Client: This site on large subunit ribosomal protein L7A, from Bacillota, mixes acidic side chains, exposed backbone and hydrophobic patches. How does an antibody Fv make up for the water it strips from so many polar groups?

The target sequence is: MFNELKNHKVIGVKQTIKTLKGLCGDEEIIVYVADDAENSVLSSLLKVTEELNIEVQRVATMKELGELCGIDVGAAAALLFKQ

The starting heavy and light chains are: VH: EVQLQQSGAELVKPGASVKLSCTASGFGIFNLYLHWVKQRPEQGLEWIGRIYLKRGSTKYDPKFQGKATITADTSSNTAYLQLSSLTSEDTAVYYCARDLNKNYWGQGTTLTVSS VL: DIVLTQSQKFMSTSVGDRVSVTCKASQNVLFALAWYQQKPGQSPKALIYSASYRYSGVPDRFTGSGSGTDFTLTISNVQSEDLAEYFCQQSLSRITTFGGGTKLEIK

The predicted pose of the binder on its target:
């Protein structure tokens, strides 16, 4: 995990969707999704990202995304605020 | 269908200012980021900055602070790049782009700064 | 600013060859690295996002790899239309930056 970047982050599909729907301004963000997550888990998130023109980046696995987020478990999605 | 049309080539003298334009057709610019990118001959691409018109907010690479000013006019669906105190280092092609990673780039505007 | 370094400014190759273009970031950019192609006289065109994912319509002979600070664009079975300049670009920071570019010449 890169503490040097000092990015605020939100972990999980539901939390990411909630954050995206609550954006009020010119927040610059990246949404990460894991390729091995089920499509049914990600579909609502990906629809919201398309509607809002949000940058989506991919990681190979939920395990890898969890590690990038500094957690012991896998994550299907996360949101980072750009610095 | 969707296009960014940039203003024509400019030939200007050192010390002057210039205002380049980028007009969108097929979409409104209010809810998106519009970026300006500089490319000098035999040089790479340099991001200048972007505007998010909904908030009127801009962000610039520090290298262009004081050199570049990005503005926009919703009524004409047009973004502008103003460059001040021109020098030969400002001779370049300038691109506007929608969201960079969506492959919607203008055709480029050539600016030549020459005495 | 996050500096992206493409150490090869020029590369020369032949049709059918395999060539690799490298990009090194001054800081970890996770997977937020894209590759652009700019053919002579044209605007840049995005090829790769998220380090390794191709945009729609990009031939699968273009592959991206790497993460963190070290990234590679590989062009397999090079075609004459691949004559272009190639740039990496990071989007982790609000201040986005491009690499210096690598010009690919085809013999």
């Amino acid at each position: 995990m890169f503490n040097e970047l000092k990015n605020h982050k939100v972990i999980g599909v539901k939390q990411t969707i909630k954050t995206l729907k609550g954006l009020c301004g010119d927040e610059e963000i990246i949404v990460y999704v894991a390729d091995d997550a089920e499509n049914s888990v990600l579909s609502s998130l990906l629809k919201v990202t398309e509607e809002l023109n949000i940058e989506v980046q991919r990681v190979a696995t939920m395990k890898e995304l969890g590690e990038l987020c500094g957690i012991d478990v896998g994550a299907a999605a996360a949101l980072l605020f750009k610095q | 269908e969707v296009q960014l049309q940039q203003s024509g080539a400019e030939l200007v003298k050192p010390g002057a200012s210039v205002k380049l334009s980028c007009t969108a057709s097929g979409f409104g610019i209010f809810n998106l980021y519009l970026h300006w990118v500089k490319q000098r001959p035999e040089q790479g691409l340099e991001w200048i900055g972007r505007i998010y018109l909904k908030r009127g907010s801009t962000k610039y690479d520090p290298k262009f602070q004081g050199k570049a000013t990005i503005t926009a006019d919703t009524s004409s669906n047009t973004a502008y790049l103003q460059l001040s105190s021109l020098t030969s280092e400002d001779t370049a092609v300038y691109y506007c782009a929608r969201d960079l990673n969506k492959n919607y780039w203008g055709q480029g505007t050539t600016l030549t700064v020459s005495s | 600013d996050i500096v992206l370094t493409q150490s090869q400014k020029f590369m020369s190759t032949s049709v059918g060859d395999r060539v690799s273009v490298t990009c090194k970031a001054s800081q970890n950019v996770l997977f937020a690295l894209a590759w652009y192609q700019q053919k002579p006289g044209q605007s840049p065109k995005a090829l790769i996002y998220s380090a390794s994912y191709r945009y729609s319509g990009v031939p699968d002979r273009f592959t991206g790899s790497g993460s963190g600070t070290d990234f590679t664009l590989t062009i397999s079975n090079v075609q004459s239309e691949d004559l272009a300049e190639y740039f990496c670009q990071q989007s982790l920071s609000r201040i986005t930056t491009f690499g210096g570019g690598t010009k690919l010449e085809i013999k």

Consultant: In general, it must offer replacement hydrogen bonds or opposite charges while fitting the nonpolar parts. All structures and outcomes here are computed, with no experiment behind them. Numbering runs sequentially along each chain, without an antibody scheme, and each variant is compared with the running best, initially the starting design.

Client: What happens with light Ser50→Phe/Leu92→Tyr/Arg94→Tyr?

Consultant: Computed binding goes down sharply, and no reliable pose emerges. Light Ser50, in CDR-L2, hydrogen-bonds to target Gln57 and the Arg58 backbone. In CDR-L3, Leu92 only grazes the target, while Arg94 lies against target Glu28, Lys82 and Gln83. Phenylalanine lacks serine's hydroxyl, but any of the new rings could be responsible.

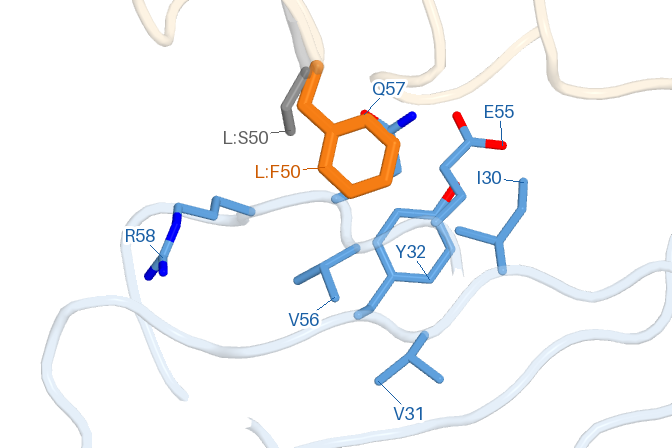
Light Ser50→Phe is overlaid on the earlier pose near target Gln57 and Arg58, with the old side chain gray, the new one orange and target residues blue. Only one of the repeated predictions is pictured each time, with dashes for its possible hydrogen bonds; the text goes by what most predictions agree on, which may be fewer bonds.

Client: And heavy Tyr33→Gln/Ser57→Thr with light Ser91→Glu?

Consultant: That comes out behind in the prediction, with its placement uncertain. Originally, heavy Tyr33 in CDR-H1 bonds to the target's Glu27 backbone, heavy Ser57 in CDR-H2 to Asp26, and light Ser91 in CDR-L3 to Glu55, Gln57 and the Lys82 backbone. A glutamate beside target Glu55 may be repelled, though that swap is not isolated.

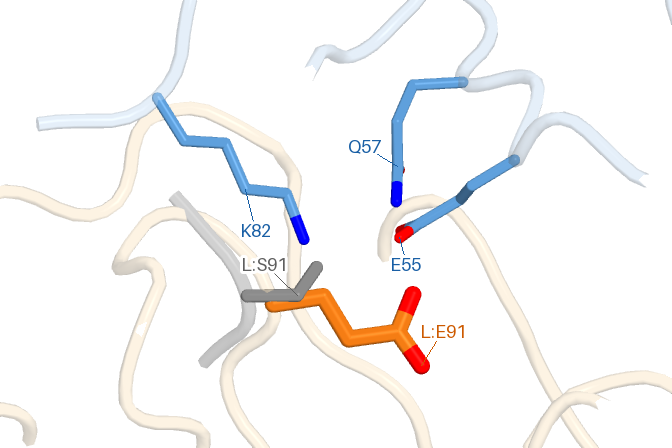
Light Ser91→Glu is shown with target Glu55, Gln57 and Lys82.

Client: What about light Phe31→Trp alone?

Consultant: It is predicted to diminish binding greatly. Light Phe31, in CDR-L1, rests against target Val59 and Glu64. Tryptophan's larger ring may not fit between that strand and helix, but there is no dependable pose to confirm it.

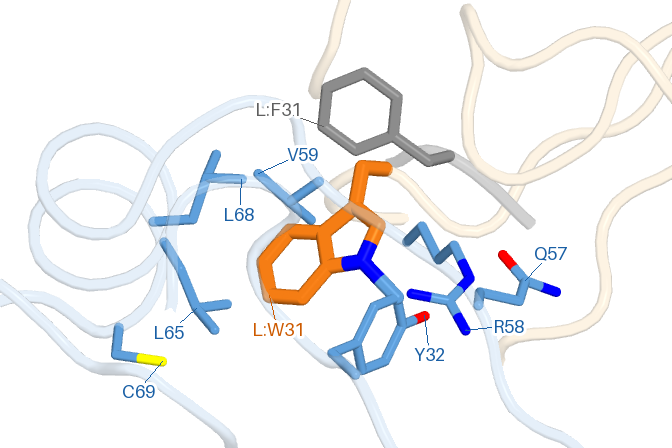
Light Phe31→Trp appears among target Tyr32, Val59 and Leu68.

Client: How does heavy Asn101→Arg with light Ser50→Gln fare?

Consultant: It falls far behind in the prediction, without a trustworthy pose. Heavy Asn101, in CDR-H3, only brushes target Glu55, whereas light Ser50 bonds closely to the Gln57 strand. Glutamine may be too long for that spot, although the arginine could also be at fault.

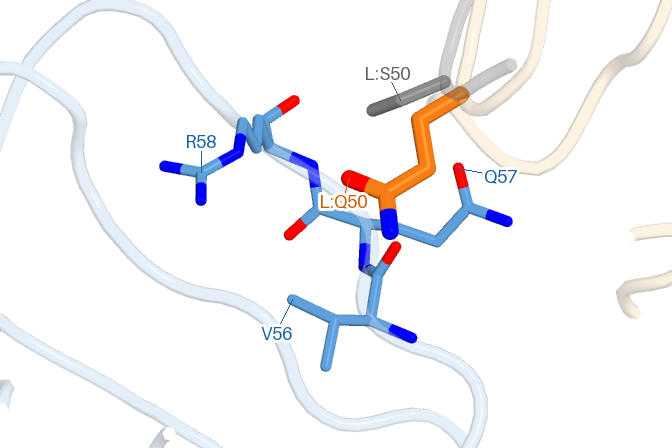
Light Ser50→Gln is superimposed on the earlier pose beside target Val56, Gln57 and Arg58.

Client: Suppose the swap is light Tyr53→Asp?

Consultant: Computed binding goes down steeply, leaving the pose unresolved. Light Tyr53, in CDR-L2, hydrogen-bonds to target Asp35 and lies against both Asp35 and Arg58. Aspartate probably lacks the ring's reach and surface, and it brings negative charge toward another acid.

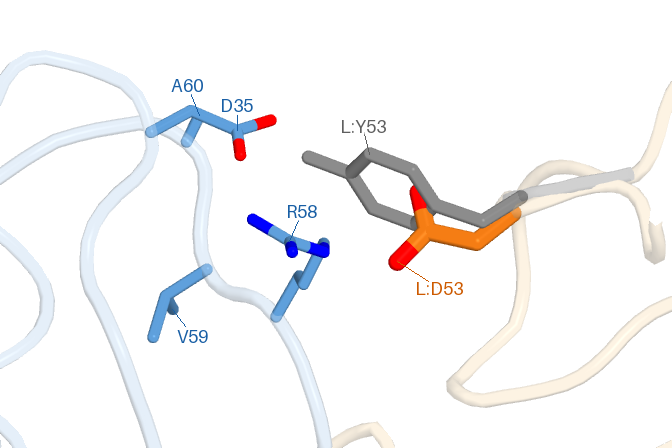
Light Tyr53→Asp is laid over the earlier pose near target Asp35 and Arg58.

Client: What of light Leu30→Thr/Tyr53→Val/Ser93→Ala?

Consultant: The prediction puts it far behind and cannot place it reliably. Light Leu30, in CDR-L1, touches target Phe2, while light Ser93 in CDR-L3 hardly meets Lys82 and Gln83. Valine removes the ring and hydroxyl that light Tyr53 offers target Asp35, a plausible cause that cannot be separated from the other swaps.

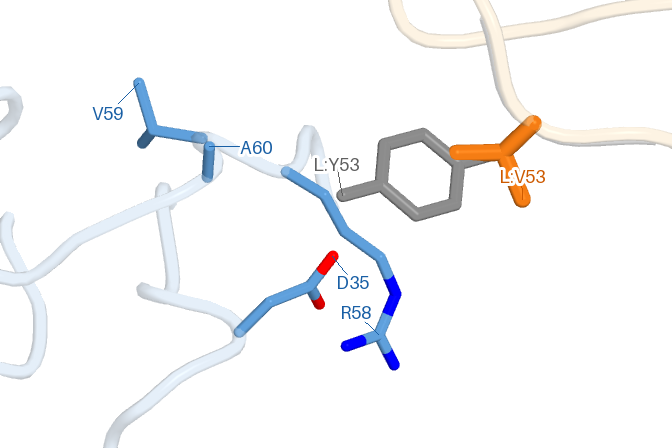
Light Tyr53→Val is overlaid on the earlier pose with target Asp35 and Arg58.

Client: And heavy Tyr52→Leu with light Leu30→Gly/Phe31→His?

Consultant: These are predicted to diminish binding severely, and no clear pose results. Heavy Tyr52, in CDR-H2, covers target Gly25 and Asp26, while the light residues cover Phe2, Val59 and Glu64. Each replacement is smaller or more polar, so lost packing is a reasonable guess.

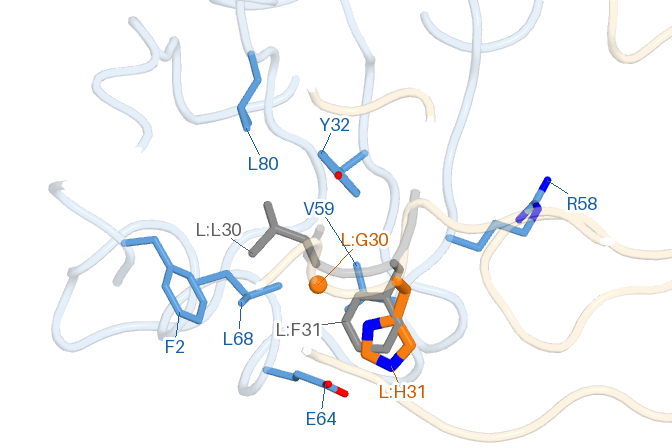
Light Leu30→Gly/Phe31→His is superimposed on the earlier pose near target Phe2, Val59 and Glu64.

Client: What does light Leu92→Gln do?

Consultant: Computed binding goes up greatly, making this the running best. Leucine only skims target Ile30, Tyr32, Leu80, Lys82 and Gln83, whereas glutamine hydrogen-bonds to Tyr32. Its amide seems to satisfy a polar group amid hydrophobic neighbors. Elsewhere, heavy Asn31 gains bonds to target Asn53 and the Glu51 backbone, and light Ala32 replaces light Ser50 in packing against Gln57.

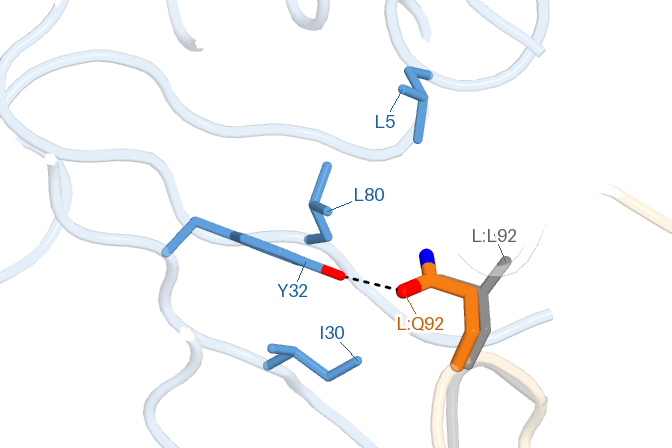
Light Leu92→Gln is shown with target Leu5, Ile30, Tyr32 and Leu80.

Client: How about light Arg94→Thr on that design?

Consultant: It comes out behind in the prediction. Threonine keeps arginine's contacts with target Glu28, Lys82 and Gln83 and adds a bond to the Gln83 backbone, so local contacts do not explain the drop. Heavy Asn31 loses its bond to the target's Glu51 backbone, and less positive charge near Glu28 might matter.

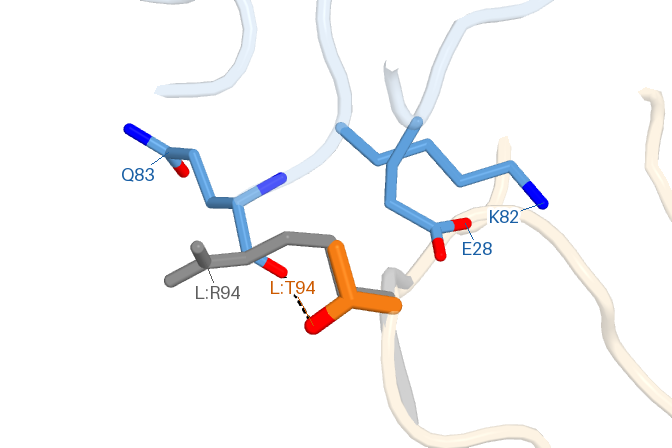
Light Arg94→Thr appears beside target Glu28, Lys82 and Gln83.

Client: What follows from light Val29→Leu/Ser50→Thr/Gln92→Glu?

Consultant: A large fall in computed binding. Light Glu92 loses the bond to target Tyr32, perhaps because a charge is costly in those hydrophobic surroundings. Light Thr50 still bonds to target Gln57 but lets go of Arg58, and light Leu29, in CDR-L1, loses valine's faint touch on Tyr32. Heavy Asn31 also gives up its bonds. New heavy-chain bonds to target Glu27 and Asn53 apparently do not compensate.

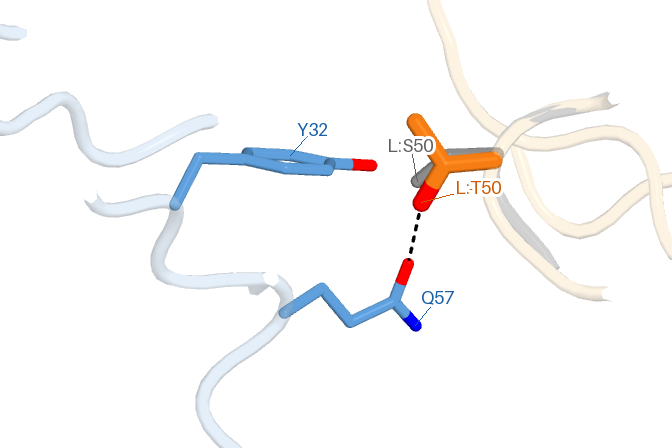
Light Ser50→Thr is shown near target Tyr32 and Gln57, with the old binder laid onto the new pose.

Client: And light Ile95→Val?

Consultant: Computed binding stays about level, so the running best stands. Neither side chain at this CDR-L3 position steadily touches the target. Light Ser50 regains its packing against target Gln57, to no evident effect.

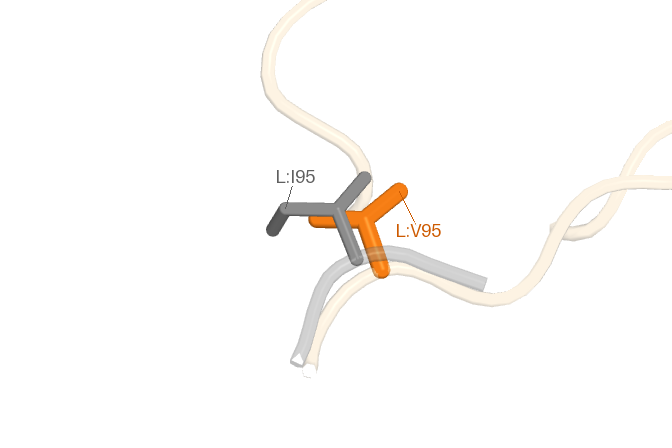
Light Ile95→Val is shown with no target residue close enough to draw.

Client: What about heavy Phe30→Tyr/Asp99→Leu?

Consultant: The pair is predicted to boost binding, and both swaps carry forward. Heavy position 30, in CDR-H1, has no steady target contact either way, and Leu99, in CDR-H3, gives up aspartate's bond to target Asn53. Meanwhile, heavy Leu32 settles against Asn53, and heavy Arg55 gains contacts with target Gly25 and the Glu27 backbone. Removing an acid facing an acidic surface may help, but neither swap is isolated.

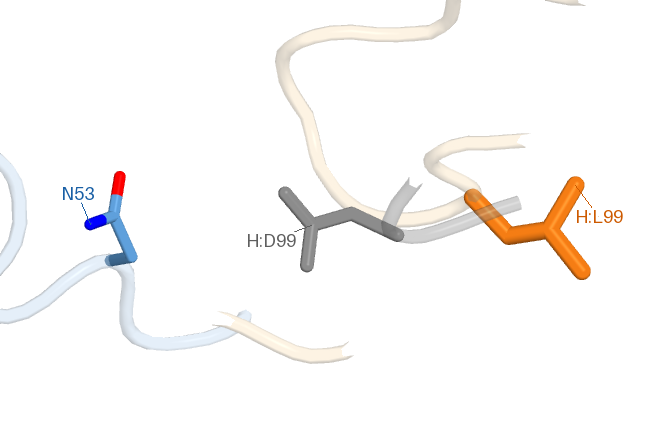
Heavy Asp99→Leu is shown beside target Asn53.

Client: What does light Ile95→Val do in this background?

Consultant: It leaves computed binding essentially unchanged and is not kept. Both side chains again make no lasting target contact, so the missing methylene seems to matter little.

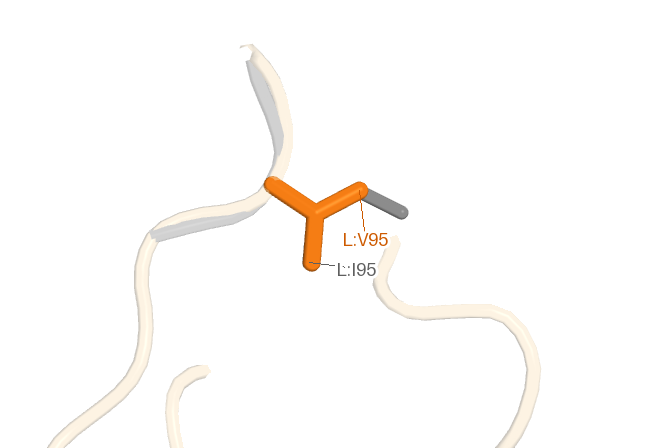
Light Ile95→Val appears without any target residue in drawing range.

Client: How do heavy Leu32→Tyr/Arg50→Tyr and light Tyr53→Asn fare together?

Consultant: They land far behind in the prediction, with no credible pose. The swaps alter heavy Leu32, the CDR-H1 residue against target Asn53, remove the salt bridge from heavy Arg50 in CDR-H2 to Glu28, and take the light-chain ring away from Asp35 and Arg58. Any of these could be costly.

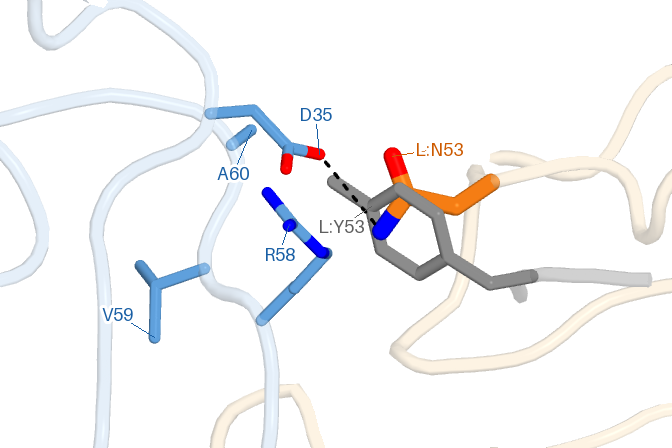
Light Tyr53→Asn is shown with target Asp35 and Arg58.

Client: And heavy Leu32→His/Arg55→Tyr with light Tyr53→Asp?

Consultant: Computed binding goes down heavily, and the pose is uncertain. Heavy Leu32 meets target Asn53, and heavy Arg55, in CDR-H2, reaches Gly25 and the Glu27 backbone, which a rigid tyrosine may not manage. However, light Tyr53→Asp is already very damaging alone in an earlier background, so the heavy swaps cannot be judged.

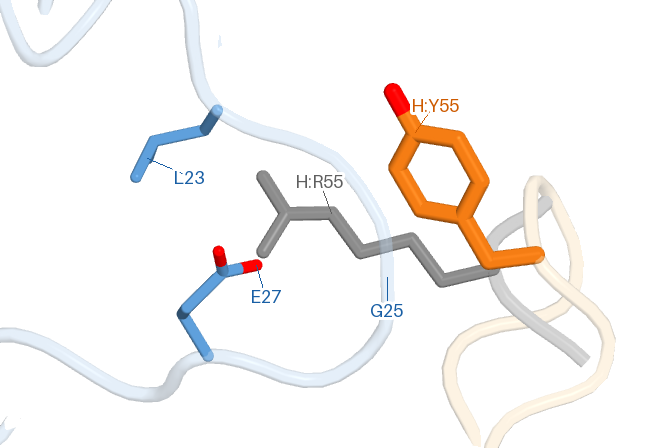
Heavy Arg55→Tyr is overlaid on the earlier pose near target Leu23, Gly25 and Glu27.

Client: What happens with heavy Ser57→Gly and light Ser91→Tyr/Arg94→Tyr?

Consultant: The combination is predicted to diminish binding greatly. Light Tyr91 keeps bonds to target Gln57 and Lys82 but loses Glu55. Light Tyr94 keeps its packing but loses arginine's bonds to the target's Asp26 and Gln83 backbone, and heavy Gly57 no longer brushes Asp26. Heavy Leu32 and Arg55 also lose contacts, while heavy Lys59 and Asn101 gain some. The rings may shift the fit at the expense of polar pairings.

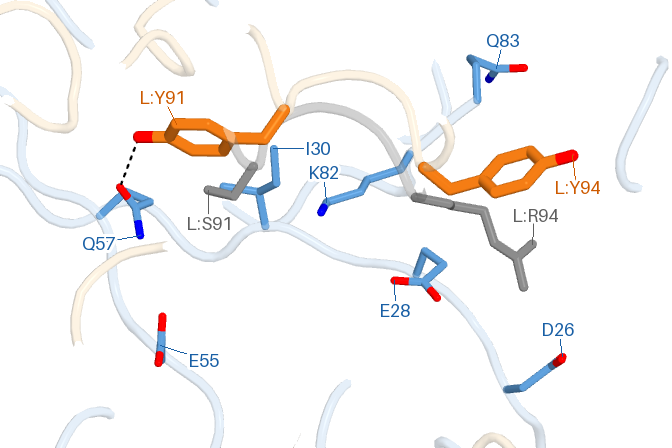
Light Ser91→Tyr/Arg94→Tyr is shown among target Asp26, Glu28, Glu55, Gln57, Lys82 and Gln83.

Client: What about heavy Tyr33→Arg with light Arg94→Thr/Ile95→Val?

Consultant: This comes out ahead in the prediction and becomes the running best. Heavy Tyr33 by now scarcely touches target Glu27 and Glu28, but arginine bonds to the Glu27 backbone and forms a salt bridge with Glu28. Heavy Arg55 moves its bonding to the target's Leu23 and Gly25 backbone. Light Thr94 gives up Asp26 and some packing but adds a bond to the Gln83 backbone, while light Val95 stays clear. Since the light swaps alone bring no gain in earlier backgrounds, heavy Arg33 is the likely contributor, though it is not isolated.

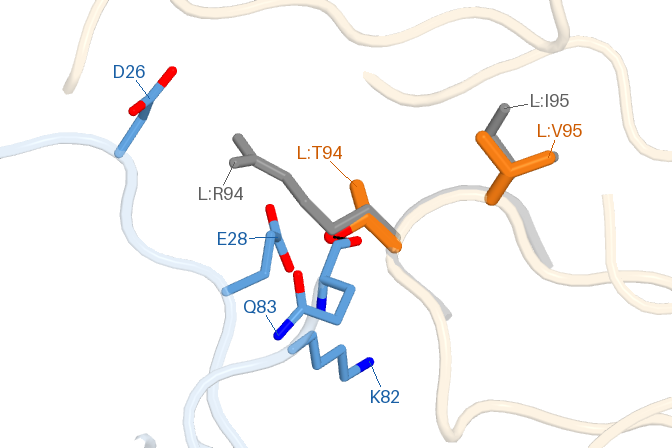
Light Arg94→Thr/Ile95→Val is shown with target Asp26, Glu28, Lys82 and Gln83.

Client: And light Gln92→Gly?

Consultant: Computed binding goes down, so glutamine stays. Glycine cannot make the bond to target Tyr32, and light Ala32 and Ser91 lose contacts with target Gln57. Extra packing by light Thr94 apparently falls short of replacing them.

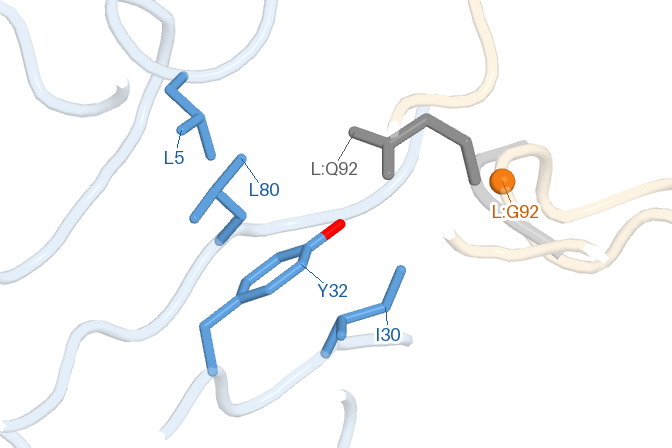
Light Gln92→Gly appears among target Leu5, Ile30, Tyr32 and Leu80.

Client: Which design is best overall?

Consultant: The one carrying heavy Phe30→Tyr/Tyr33→Arg/Asp99→Leu and light Leu92→Gln/Arg94→Thr/Ile95→Val. It comes out far ahead of the start in the prediction, with a confidently modelled interface.

Its sequences are: VH: EVQLQQSGAELVKPGASVKLSCTASGFGIYNLRLHWVKQRPEQGLEWIGRIYLKRGSTKYDPKFQGKATITADTSSNTAYLQLSSLTSEDTAVYYCARLLNKNYWGQGTTLTVSS VL: DIVLTQSQKFMSTSVGDRVSVTCKASQNVLFALAWYQQKPGQSPKALIYSASYRYSGVPDRFTGSGSGTDFTLTISNVQSEDLAEYFCQQSQSTVTTFGGGTKLEIK

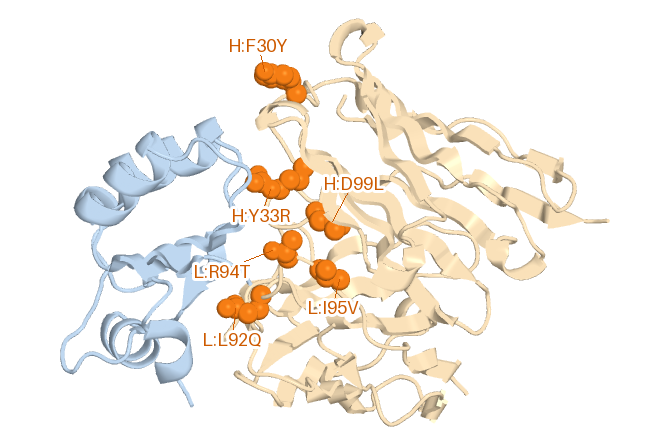
The whole final complex shows the target in pale blue, the binder in pale orange and side chains that differ from the start as orange spheres.

Client: So what does this target want from a binder?

Consultant: The predictions favor positive heavy-chain residues facing its acids: Arg33 and Arg50 at target Glu28, Lys59 at Asp26 and Lys102 at Glu50. Heavy Arg55 supplies hydrogen bonds to exposed loop backbone, and heavy Asn31 and Leu32 meet target Asn53.

On the light chain, single swaps give the clearest support to a neutral amide at 92 for target Tyr32, tyrosine at 53 for Asp35 and Arg58, and phenylalanine at 31 for Val59, Glu64 and Leu68. Small serines at light 50 and 91 appear to suit the strand around target Gln57, though that evidence comes from combined swaps. Light 95 tolerates isoleucine or valine, while threonine at light 94 comes out ahead only in combination.

The predictions argue against enlarging light Phe31, stripping the ring from light Tyr53, crowding those serines, or placing acids at light 53, 91 and 92.